Side-chain swaps in a nanobody against a DjlA-type domain

The starting design was a nanobody modelled against a co-chaperone DjlA N-terminal domain-containing protein from Bradymonadaceae, sitting across a largely helical face. The structures were computed, not measured, so read every binding effect as a prediction.

Target sequence: MFTYHLSYEEKEALLKLVGFLAQSDQDVSPEERKFVLDLAHDLNVSSEGAFDDLDGQNLESLCDAFQRDSAKRVAIVELVDLALADHEYFAEEKAAVRDVAEVMGISDDEVAKIEDWVARGQKWHEEGHRLLGLVGDQKVDV

Starting nanobody: QVQLQESGGGLVQPGGSLRLSCAASGTDSSFYFMGWYRQAPGKERELVASISRSGRQEYAESVEGRFTISRDNVKNTLYLQMNSLKPEDTAMYYCRDRGSNSWGQGTQVTVSS

Computed backbone of the complex, before any changes:
Amino acid sequence: MFTYHLSYEEKEALLKLVGFLAQSDQDVSPEERKFVLDLAHDLNVSSEGAFDDLDGQNLESLCDAFQRDSAKRVAIVELVDLALADHEYFAEEKAAVRDVAEVMGISDDEVAKIEDWVARGQKWHEEGHRLLGLVGDQKVDV
Amino acid sequence: QVQLQESGGGLVQPGGSLRLSCAASGTDSSFYFMGWYRQAPGKERELVASISRSGRQEYAESVEGRFTISRDNVKNTLYLQMNSLKPEDTAMYYCRDRGSNSWGQGTQVTVSS
Repeated sequence: MFTYHLSYEEKEALLKLVGFLAQSDQDVSPEERKFVLDLAHDLNVSSEGAFDDLDGQNLESLCDAFQRDSAKRVAIVELVDLALADHEYFAEEKAAVRDVAEVMGISDDEVAKIEDWVARGQKWHEEGHRLLGLVGDQKVDV
Repeated sequence: QVQLQESGGGLVQPGGSLRLSCAASGTDSSFYFMGWYRQAPGKERELVASISRSGRQEYAESVEGRFTISRDNVKNTLYLQMNSLKPEDTAMYYCRDRGSNSWGQGTQVTVSS
């Protein structure tokens, strides 16, 4: 979506951040691993060490890779988009997005605007699929 | 490094109250993004309540209005006040430093029906 505004290093940092946030307990599920690997493919970055780097990392150090204001906001948009992918925004995902935003210095009001914008965009995209007769098994060739 | 130790669990009747505590040691900087999680037998661990560096709080829908997270930054202690307890609140409760992905060992809460 907007990841083309990110440098390669910022894309790698985004992947590591997603991997860090995806940990719901001490074990990484097959579904969480697949999710991170799919993201690495979409970003065209290496998935090497995405989960192996979790030891000794913390939220603040992972967010340091994002120095430009636009890069920070792109990262938040991508995190919100990932968290809303199944149309549910659980407390853990919401807390994770808001923690990242707090570290990056992005206000709760700005995050709320991004959350609303992403949710409306997903609804708009769904409406587009209905208009094209693609309800159910979605195929996106373009 | 952060080390976390939970206490305050126990057996309580439905409608009762418990207060959980989580003592943190090691560093103040790791006490910024904290949370309480729970895991019932055969279920996945879930976030119950979180508190951020600025004090922003989030609650699971199932506990909102009954549970209150709080923090004492002087004592480096996280609290969970649990009121109006229900049998479905029975679980192992864990303290987590979300900023470093550090977990405590857990304290058992059992609400008898």

Numbering runs sequentially along each chain, not by an antibody scheme. The binder's CDR2 gathered around target Glu102, with Phe33 of CDR1 alongside. Framework residues Tyr37 and Leu47 rested against target Glu92, while CDR3 reached target Phe20, Leu59 and Asp99. Each variant was built on the current lead, initially this design, and compared with it. All swaps were in the binder.

1. Leucine in place of Arg53 and aspartate in place of Asn101: predicted binding deteriorated sharply. Arg53 had formed a salt bridge with target Glu60 and hydrogen-bonded to Glu102, while Asn101 had bonded to the backbone of target Phe20. The variant could not be placed reliably. Losing a positive charge and adding a negative one probably suited this acidic surface poorly, though neither swap was isolated.

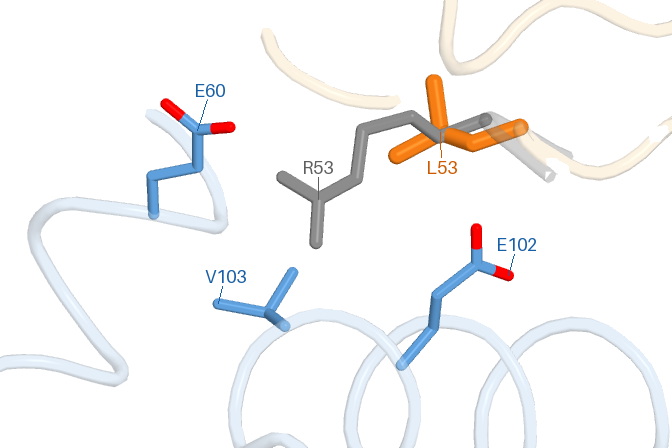
Leucine in place of Arg53, overlaid on the earlier pose near target Glu60, Glu102 and Val103, with the old side chain gray, the new one orange and target residues blue. These views use one predicted model apiece and draw its polar contacts as dashes; the description keeps to bonds found in a majority of the models.

2. With isoleucine in place of Tyr59, the binder was expected to bind far worse. This CDR2 tyrosine had only grazed target Ala91, yet the variant had no dependable pose. The contacts do not explain that; perhaps the ring supported the nanobody's own structure.

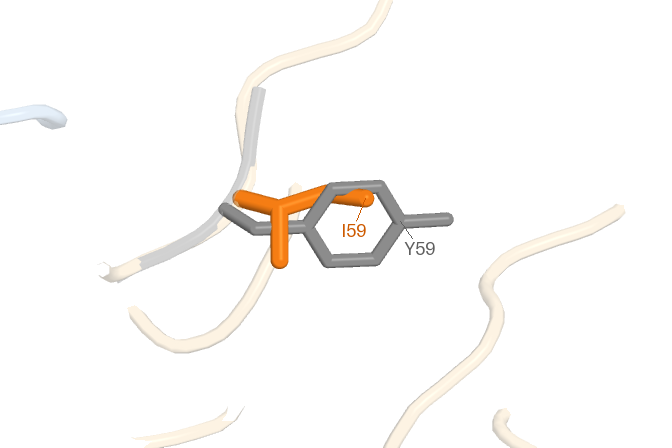
Isoleucine in place of Tyr59, overlaid on the earlier pose, with no target residue near enough to draw.

3. Tyrosine in place of Phe33, valine in place of Arg53, phenylalanine in place of Gly99 and methionine in place of Ser100 seemed to hurt modelled binding badly. Phe33 had nestled among target Leu59, Asp99, Glu102 and Val103, and Gly99 had bonded backbone to backbone with target Leu59. No trustworthy pose emerged. Added bulk or the missing Arg53 charge could have been responsible.

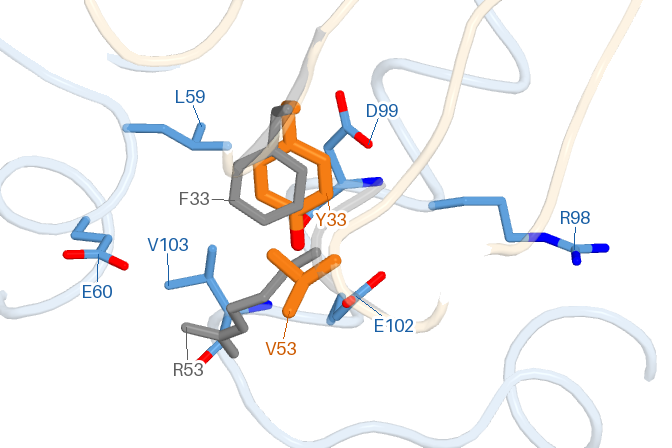
Tyrosine in place of Phe33 and valine in place of Arg53, overlaid on the earlier pose near target Leu59, Glu60 and Glu102.

4. Isoleucine in place of Glu58: predicted binding improved, and this became the current lead. The CDR2 glutamate had lain against target Lys94 and Ala95. Isoleucine kept those contacts and added target Arg98, while the binder's own Arg98 came to rest on Ala95. Lysine and arginine have long hydrocarbon stems, so this stretch of helix plausibly offered a greasier surface than its charges suggested.

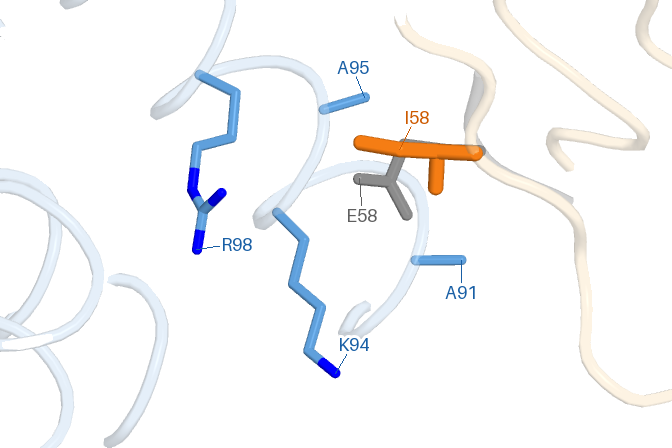
Isoleucine in place of Glu58, with target Ala91, Lys94, Ala95 and Arg98.

5. With leucine in place of Gly99, the model expected weaker binding. Leucine leaned on target Leu59 and Glu60, but glycine's backbone bond to Leu59 disappeared. Binder Phe33 also lost target Leu59, Asn101 its bond to Phe20, and Trp103 its contact with Ser24. In this setting, the side chain apparently cost more in CDR3 positioning than it gained in packing.

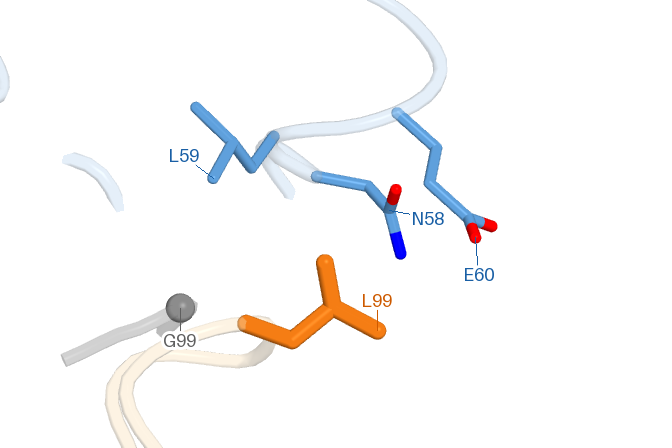
Leucine in place of Gly99, with target Asn58, Leu59 and Glu60.

6. Phenylalanine in place of Ser50 appeared very damaging to computed binding. The small CDR2 serine had just brushed target Ala95, and the variant found no convincing pose. There was probably too little room against that helix for a ring.

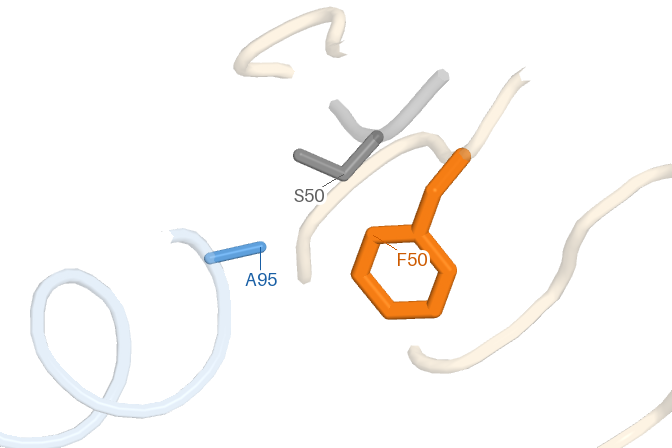
Phenylalanine in place of Ser50, with target Ala95.

7. Glycine in place of Phe33 and isoleucine in place of Asn101: predicted binding fell steeply. Glycine removed the ring lying against target Leu59 and Val103, and isoleucine had no amide to offer the backbone of target Phe20. The pose became uncertain, and either loss might have mattered.

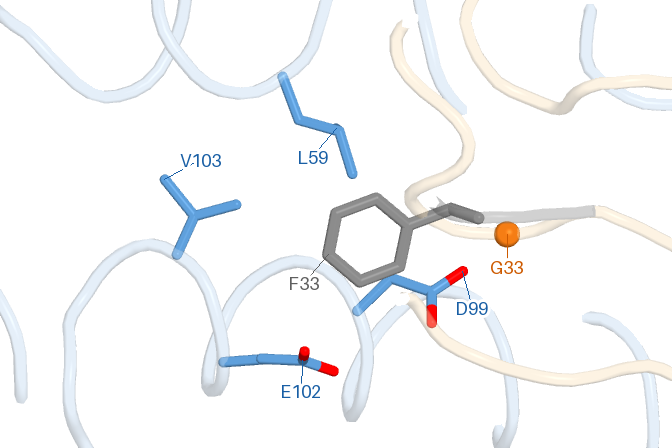
Glycine in place of Phe33, with target Leu59, Asp99, Glu102 and Val103.

8. Given isoleucine in place of Ser50 and valine in place of Ile58, the binder was predicted to bind much worse. Both positions had faced target Ala95, and the model could not settle on a placement. Crowding at position 50 would agree with variant 6, although the shorter valine may also have covered the helix less well.

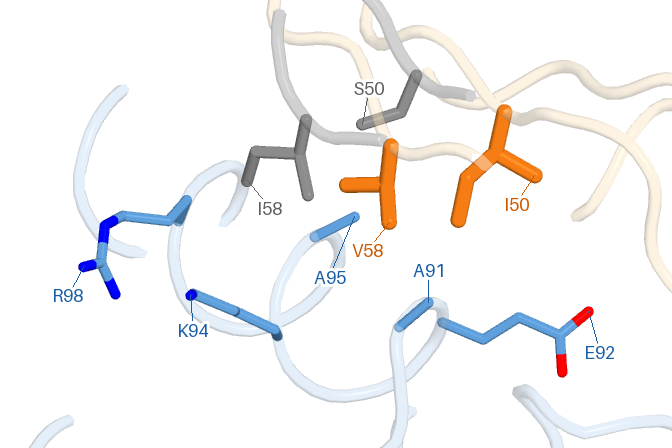
Valine in place of Ile58 and isoleucine in place of Ser50, with target Lys94, Ala95 and Arg98.

9. Valine in place of Tyr32, glycine in place of Ser52, glutamate in place of Ile58 and valine in place of Gly99 seemed to harm modelled binding severely. Glu58 formed salt bridges with target Lys94 and Arg98, but position 52 lost its hydrogen bond to Glu102 and position 99 its backbone bond to Leu59. Binder Asn101 and Trp103 also let go of target Phe20 and Ser24. The new charge pairs apparently could not offset those losses.

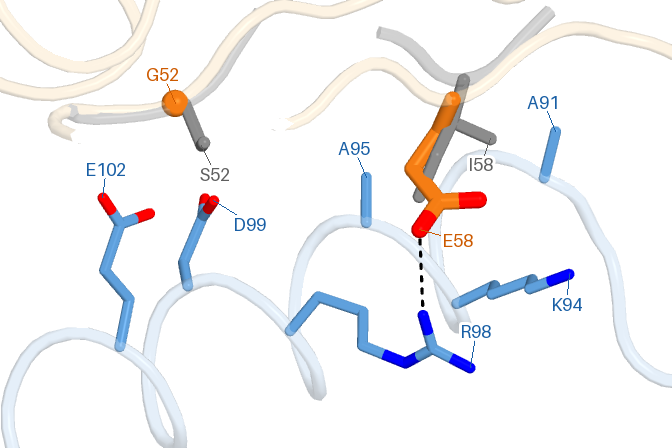
Glutamate in place of Ile58 and glycine in place of Ser52, with target Lys94, Arg98 and Glu102.

10. Tyrosine in place of Phe33, histidine in place of Ser54, proline in place of Arg56 and isoleucine in place of Ser100: computed binding deteriorated greatly. Phe33, Ser54 and Arg56 had all touched target Glu102, and no reliable pose remained. Proline removed a charge and restricted the backbone, making it a reasonable but unproven suspect.

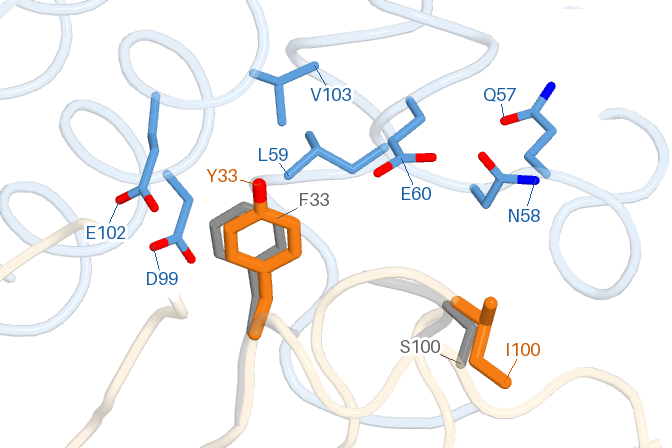
Tyrosine in place of Phe33 and isoleucine in place of Ser100, overlaid on the earlier pose near target Asn58, Leu59 and Glu102.

11. With leucine in place of Arg98 and tryptophan in place of Ser100, far weaker binding was expected. Binder Arg98 had paired with target Asp99, whereas leucine only skimmed Phe20 and Leu21. Tryptophan reached target Asn58, but binder Tyr37 and Arg96 lost their polar links to Glu92. The new ring contact was probably poor compensation for those electrostatic losses.

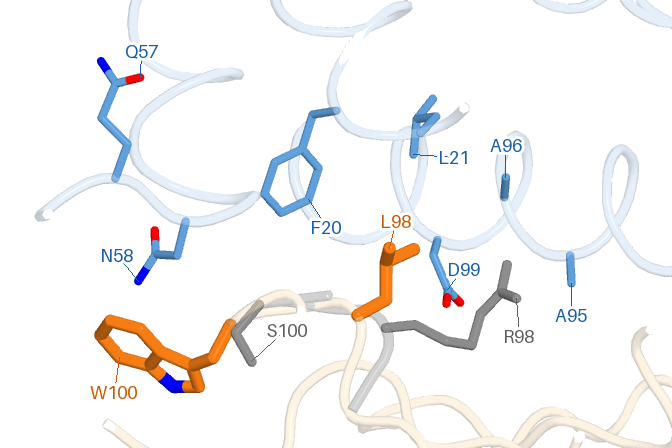
Leucine in place of Arg98 and tryptophan in place of Ser100, with target Phe20, Leu21, Asn58 and Asp99.

12. Glutamine in place of Arg56 looked highly detrimental to predicted binding. The arginine had lain along target Arg98 and formed salt bridges with Glu102 and Asp108. The variant had no credible pose. Glutamine can hydrogen-bond but is shorter and neutral, which suggested that charge, reach or both mattered here.

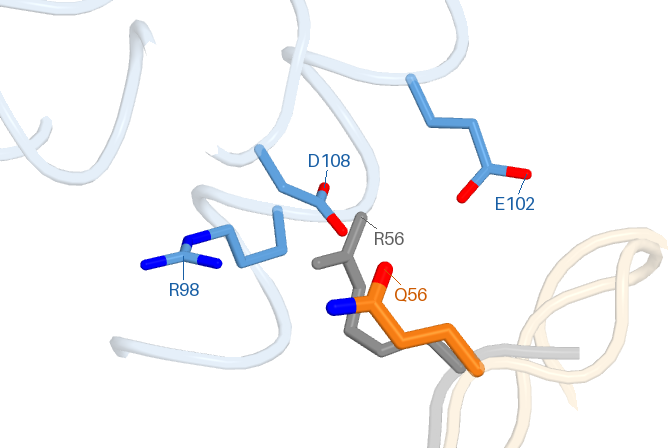
Glutamine in place of Arg56, overlaid on the earlier pose near target Arg98, Glu102 and Asp108.

13. Asparagine in place of Ser54, glutamate in place of Ile58, leucine in place of Tyr59 and phenylalanine in place of Asn101: predicted binding declined. Asn54 kept the hydrogen bonding to target Glu102. Phe101 gave up the backbone bond but spread across target Phe20, Leu54, Leu59 and Leu62, an oily patch seemingly suited to a ring. Glu58 retained only target Ala95, and undoing the swap from variant 4 may have masked any benefit.

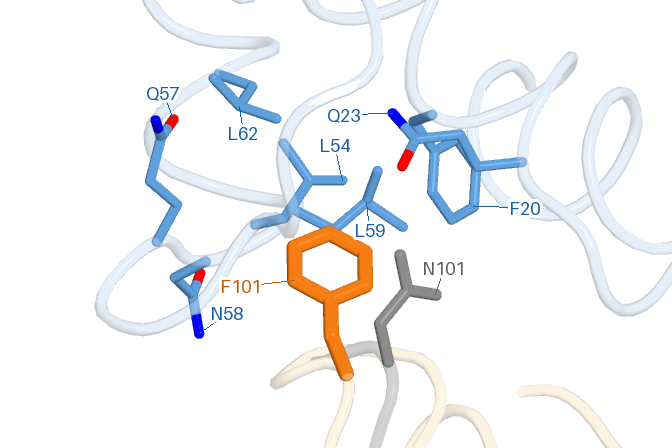
Phenylalanine in place of Asn101, with target Phe20, Leu54, Leu59 and Leu62.

14. With asparagine in place of Arg56, the binder was predicted to bind far more weakly, and its placement was again uncertain. Shorter still than glutamine, asparagine could not supply the salt bridges to target Glu102 and Asp108. This strengthened the case for a long, positive side chain.

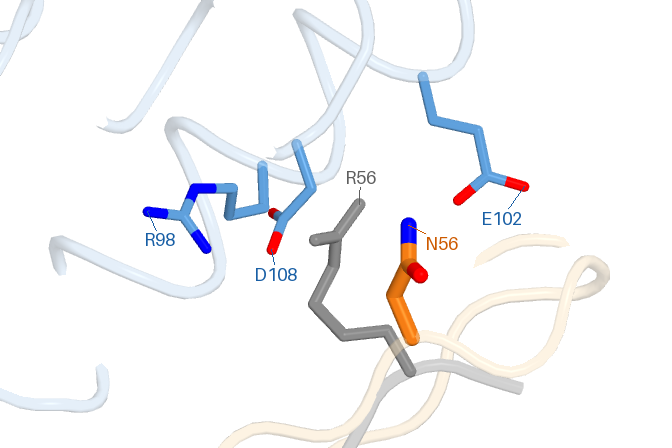
Asparagine in place of Arg56, with target Arg98, Glu102 and Asp108.

15. Glycine in place of Ser30, alanine in place of Phe33, lysine in place of Arg53 and valine in place of Gly99 seemed to hurt modelled binding. Alanine shed nearly all of the ring's contacts, lysine missed target Glu60, and binder Arg56 lost its salt bridge to Glu102. Val99 both packed against target Leu59 and kept the backbone bond, so the trouble may have lain more in CDR1 and CDR2.

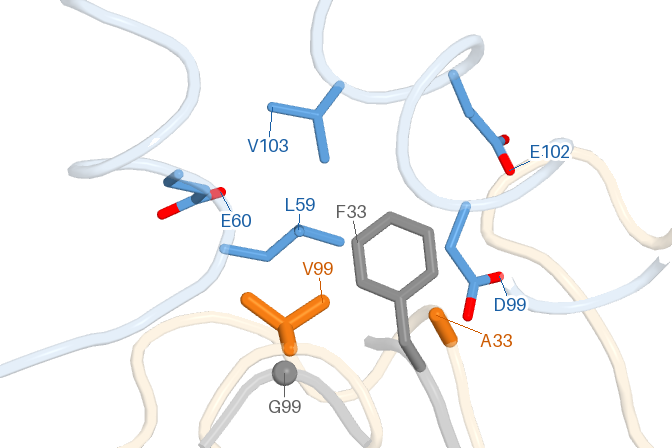
Valine in place of Gly99 and alanine in place of Phe33, with target Leu59, Asp99 and Val103.

16. Glycine in place of Ser30, leucine in place of Tyr32, leucine in place of Gly99 and tyrosine in place of Ser100: predicted binding improved, giving a new current lead. Unlike in variant 5, Leu99 preserved the backbone bond to target Leu59 while packing against Leu59 and Glu60, although binder Phe33 again lost Leu59. Tyr100 settled onto target Asn58, and binder Arg98 gained a salt bridge with Glu92. The CDR1 swaps made little or no contact. Neighbouring changes may have helped the loop accommodate leucine, but the credit belonged to the set.

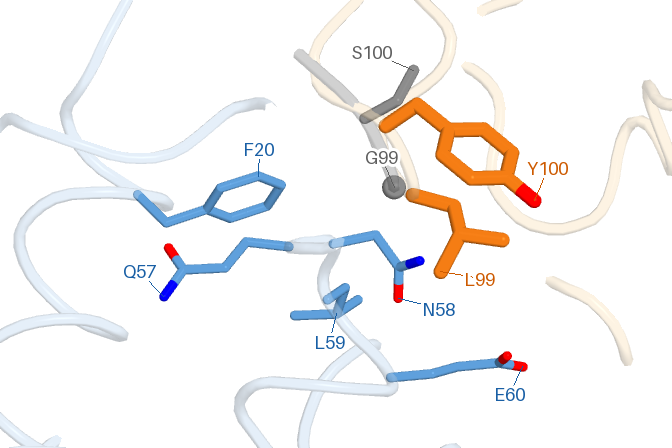
Leucine in place of Gly99 and tyrosine in place of Ser100, with target Asn58, Leu59 and Glu60.

17. With leucine in place of Phe31 and lysine in place of Arg96, the binder was expected to bind better, and this became the current lead. Position 31 had no lasting target contact before or after. Arg96 had bonded to the backbone of target Gln23 and paired with Glu92, whereas lysine merely brushed Gln23. These contacts do not account for the gain.

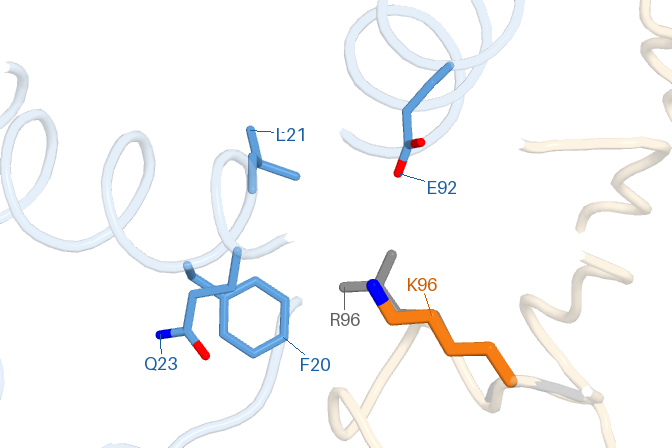
Lysine in place of Arg96, with target Gln23 and Glu92.

18. Methionine in place of Arg98 and tyrosine in place of Asn101 appeared to hurt computed binding heavily. Methionine could not keep the salt bridge to target Asp99, tyrosine replaced the amide bonded to Phe20, and no dependable pose resulted. Since a ring had fitted at position 101 in variant 13, the lost charge was the likelier cause, though tyrosine's hydroxyl could also have interfered.

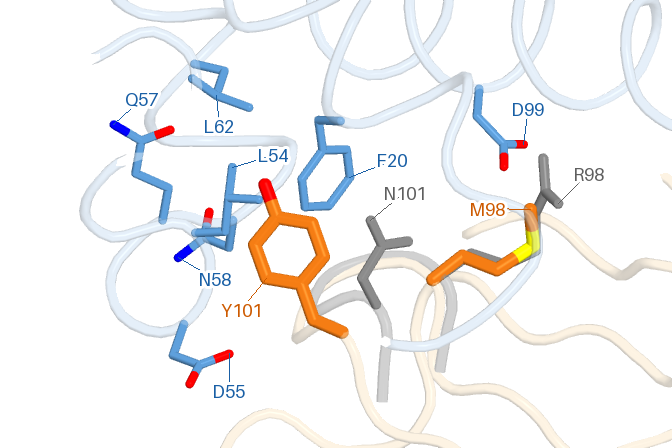
Tyrosine in place of Asn101 and methionine in place of Arg98, overlaid on the earlier pose near target Phe20, Leu62 and Asp99.

The best design overall was variant 17, which also carried the swaps from variants 4 and 16. Its interface was modelled with confidence, and its predicted binding was far better than the starting design's.

Final nanobody: QVQLQESGGGLVQPGGSLRLSCAASGTDSGLLFMGWYRQAPGKERELVASISRSGRQIYAESVEGRFTISRDNVKNTLYLQMNSLKPEDTAMYYCKDRLYNSWGQGTQVTVSS

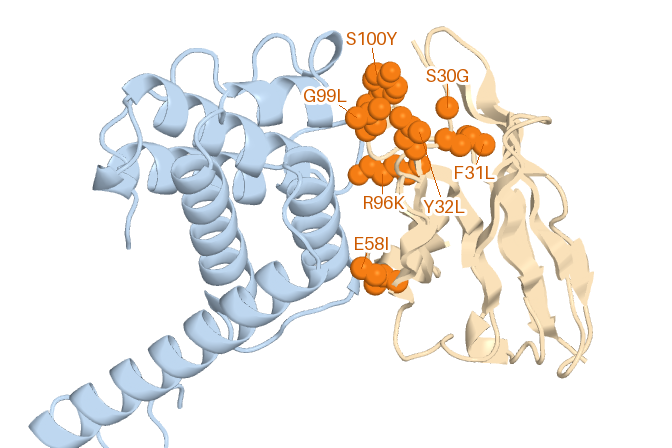
The whole final complex, with the target pale blue, the binder pale orange and side chains that differ from the start as orange spheres.

For this target, the predictions favored positive charge facing the acidic patches. Binder Arg56, reaching target Asp99, Glu102 and Asp108, had the clearest support. Arg53 against Glu60 and binder Arg98 against Asp99 also looked worth keeping, though they were only changed in combinations. Small hydrogen-bonding residues at binder positions 52 and 54 held target Glu102, with the Phe33 ring beside them.

Elsewhere the models favored fitted packing: binder Ile58 along target Lys94, Ala95 and Arg98, and framework Tyr37 and Leu47 against Glu92. In CDR3, Leu99 and Tyr100 suited the region around target Asn58 and Leu59 as part of a set that preserved the backbone bond to Leu59 and Asn101's bond to Phe20. The predictions argued against neutral residues at binder position 56, bulk at position 50, isoleucine in place of Tyr59, and extra packing bought at the cost of those backbone bonds.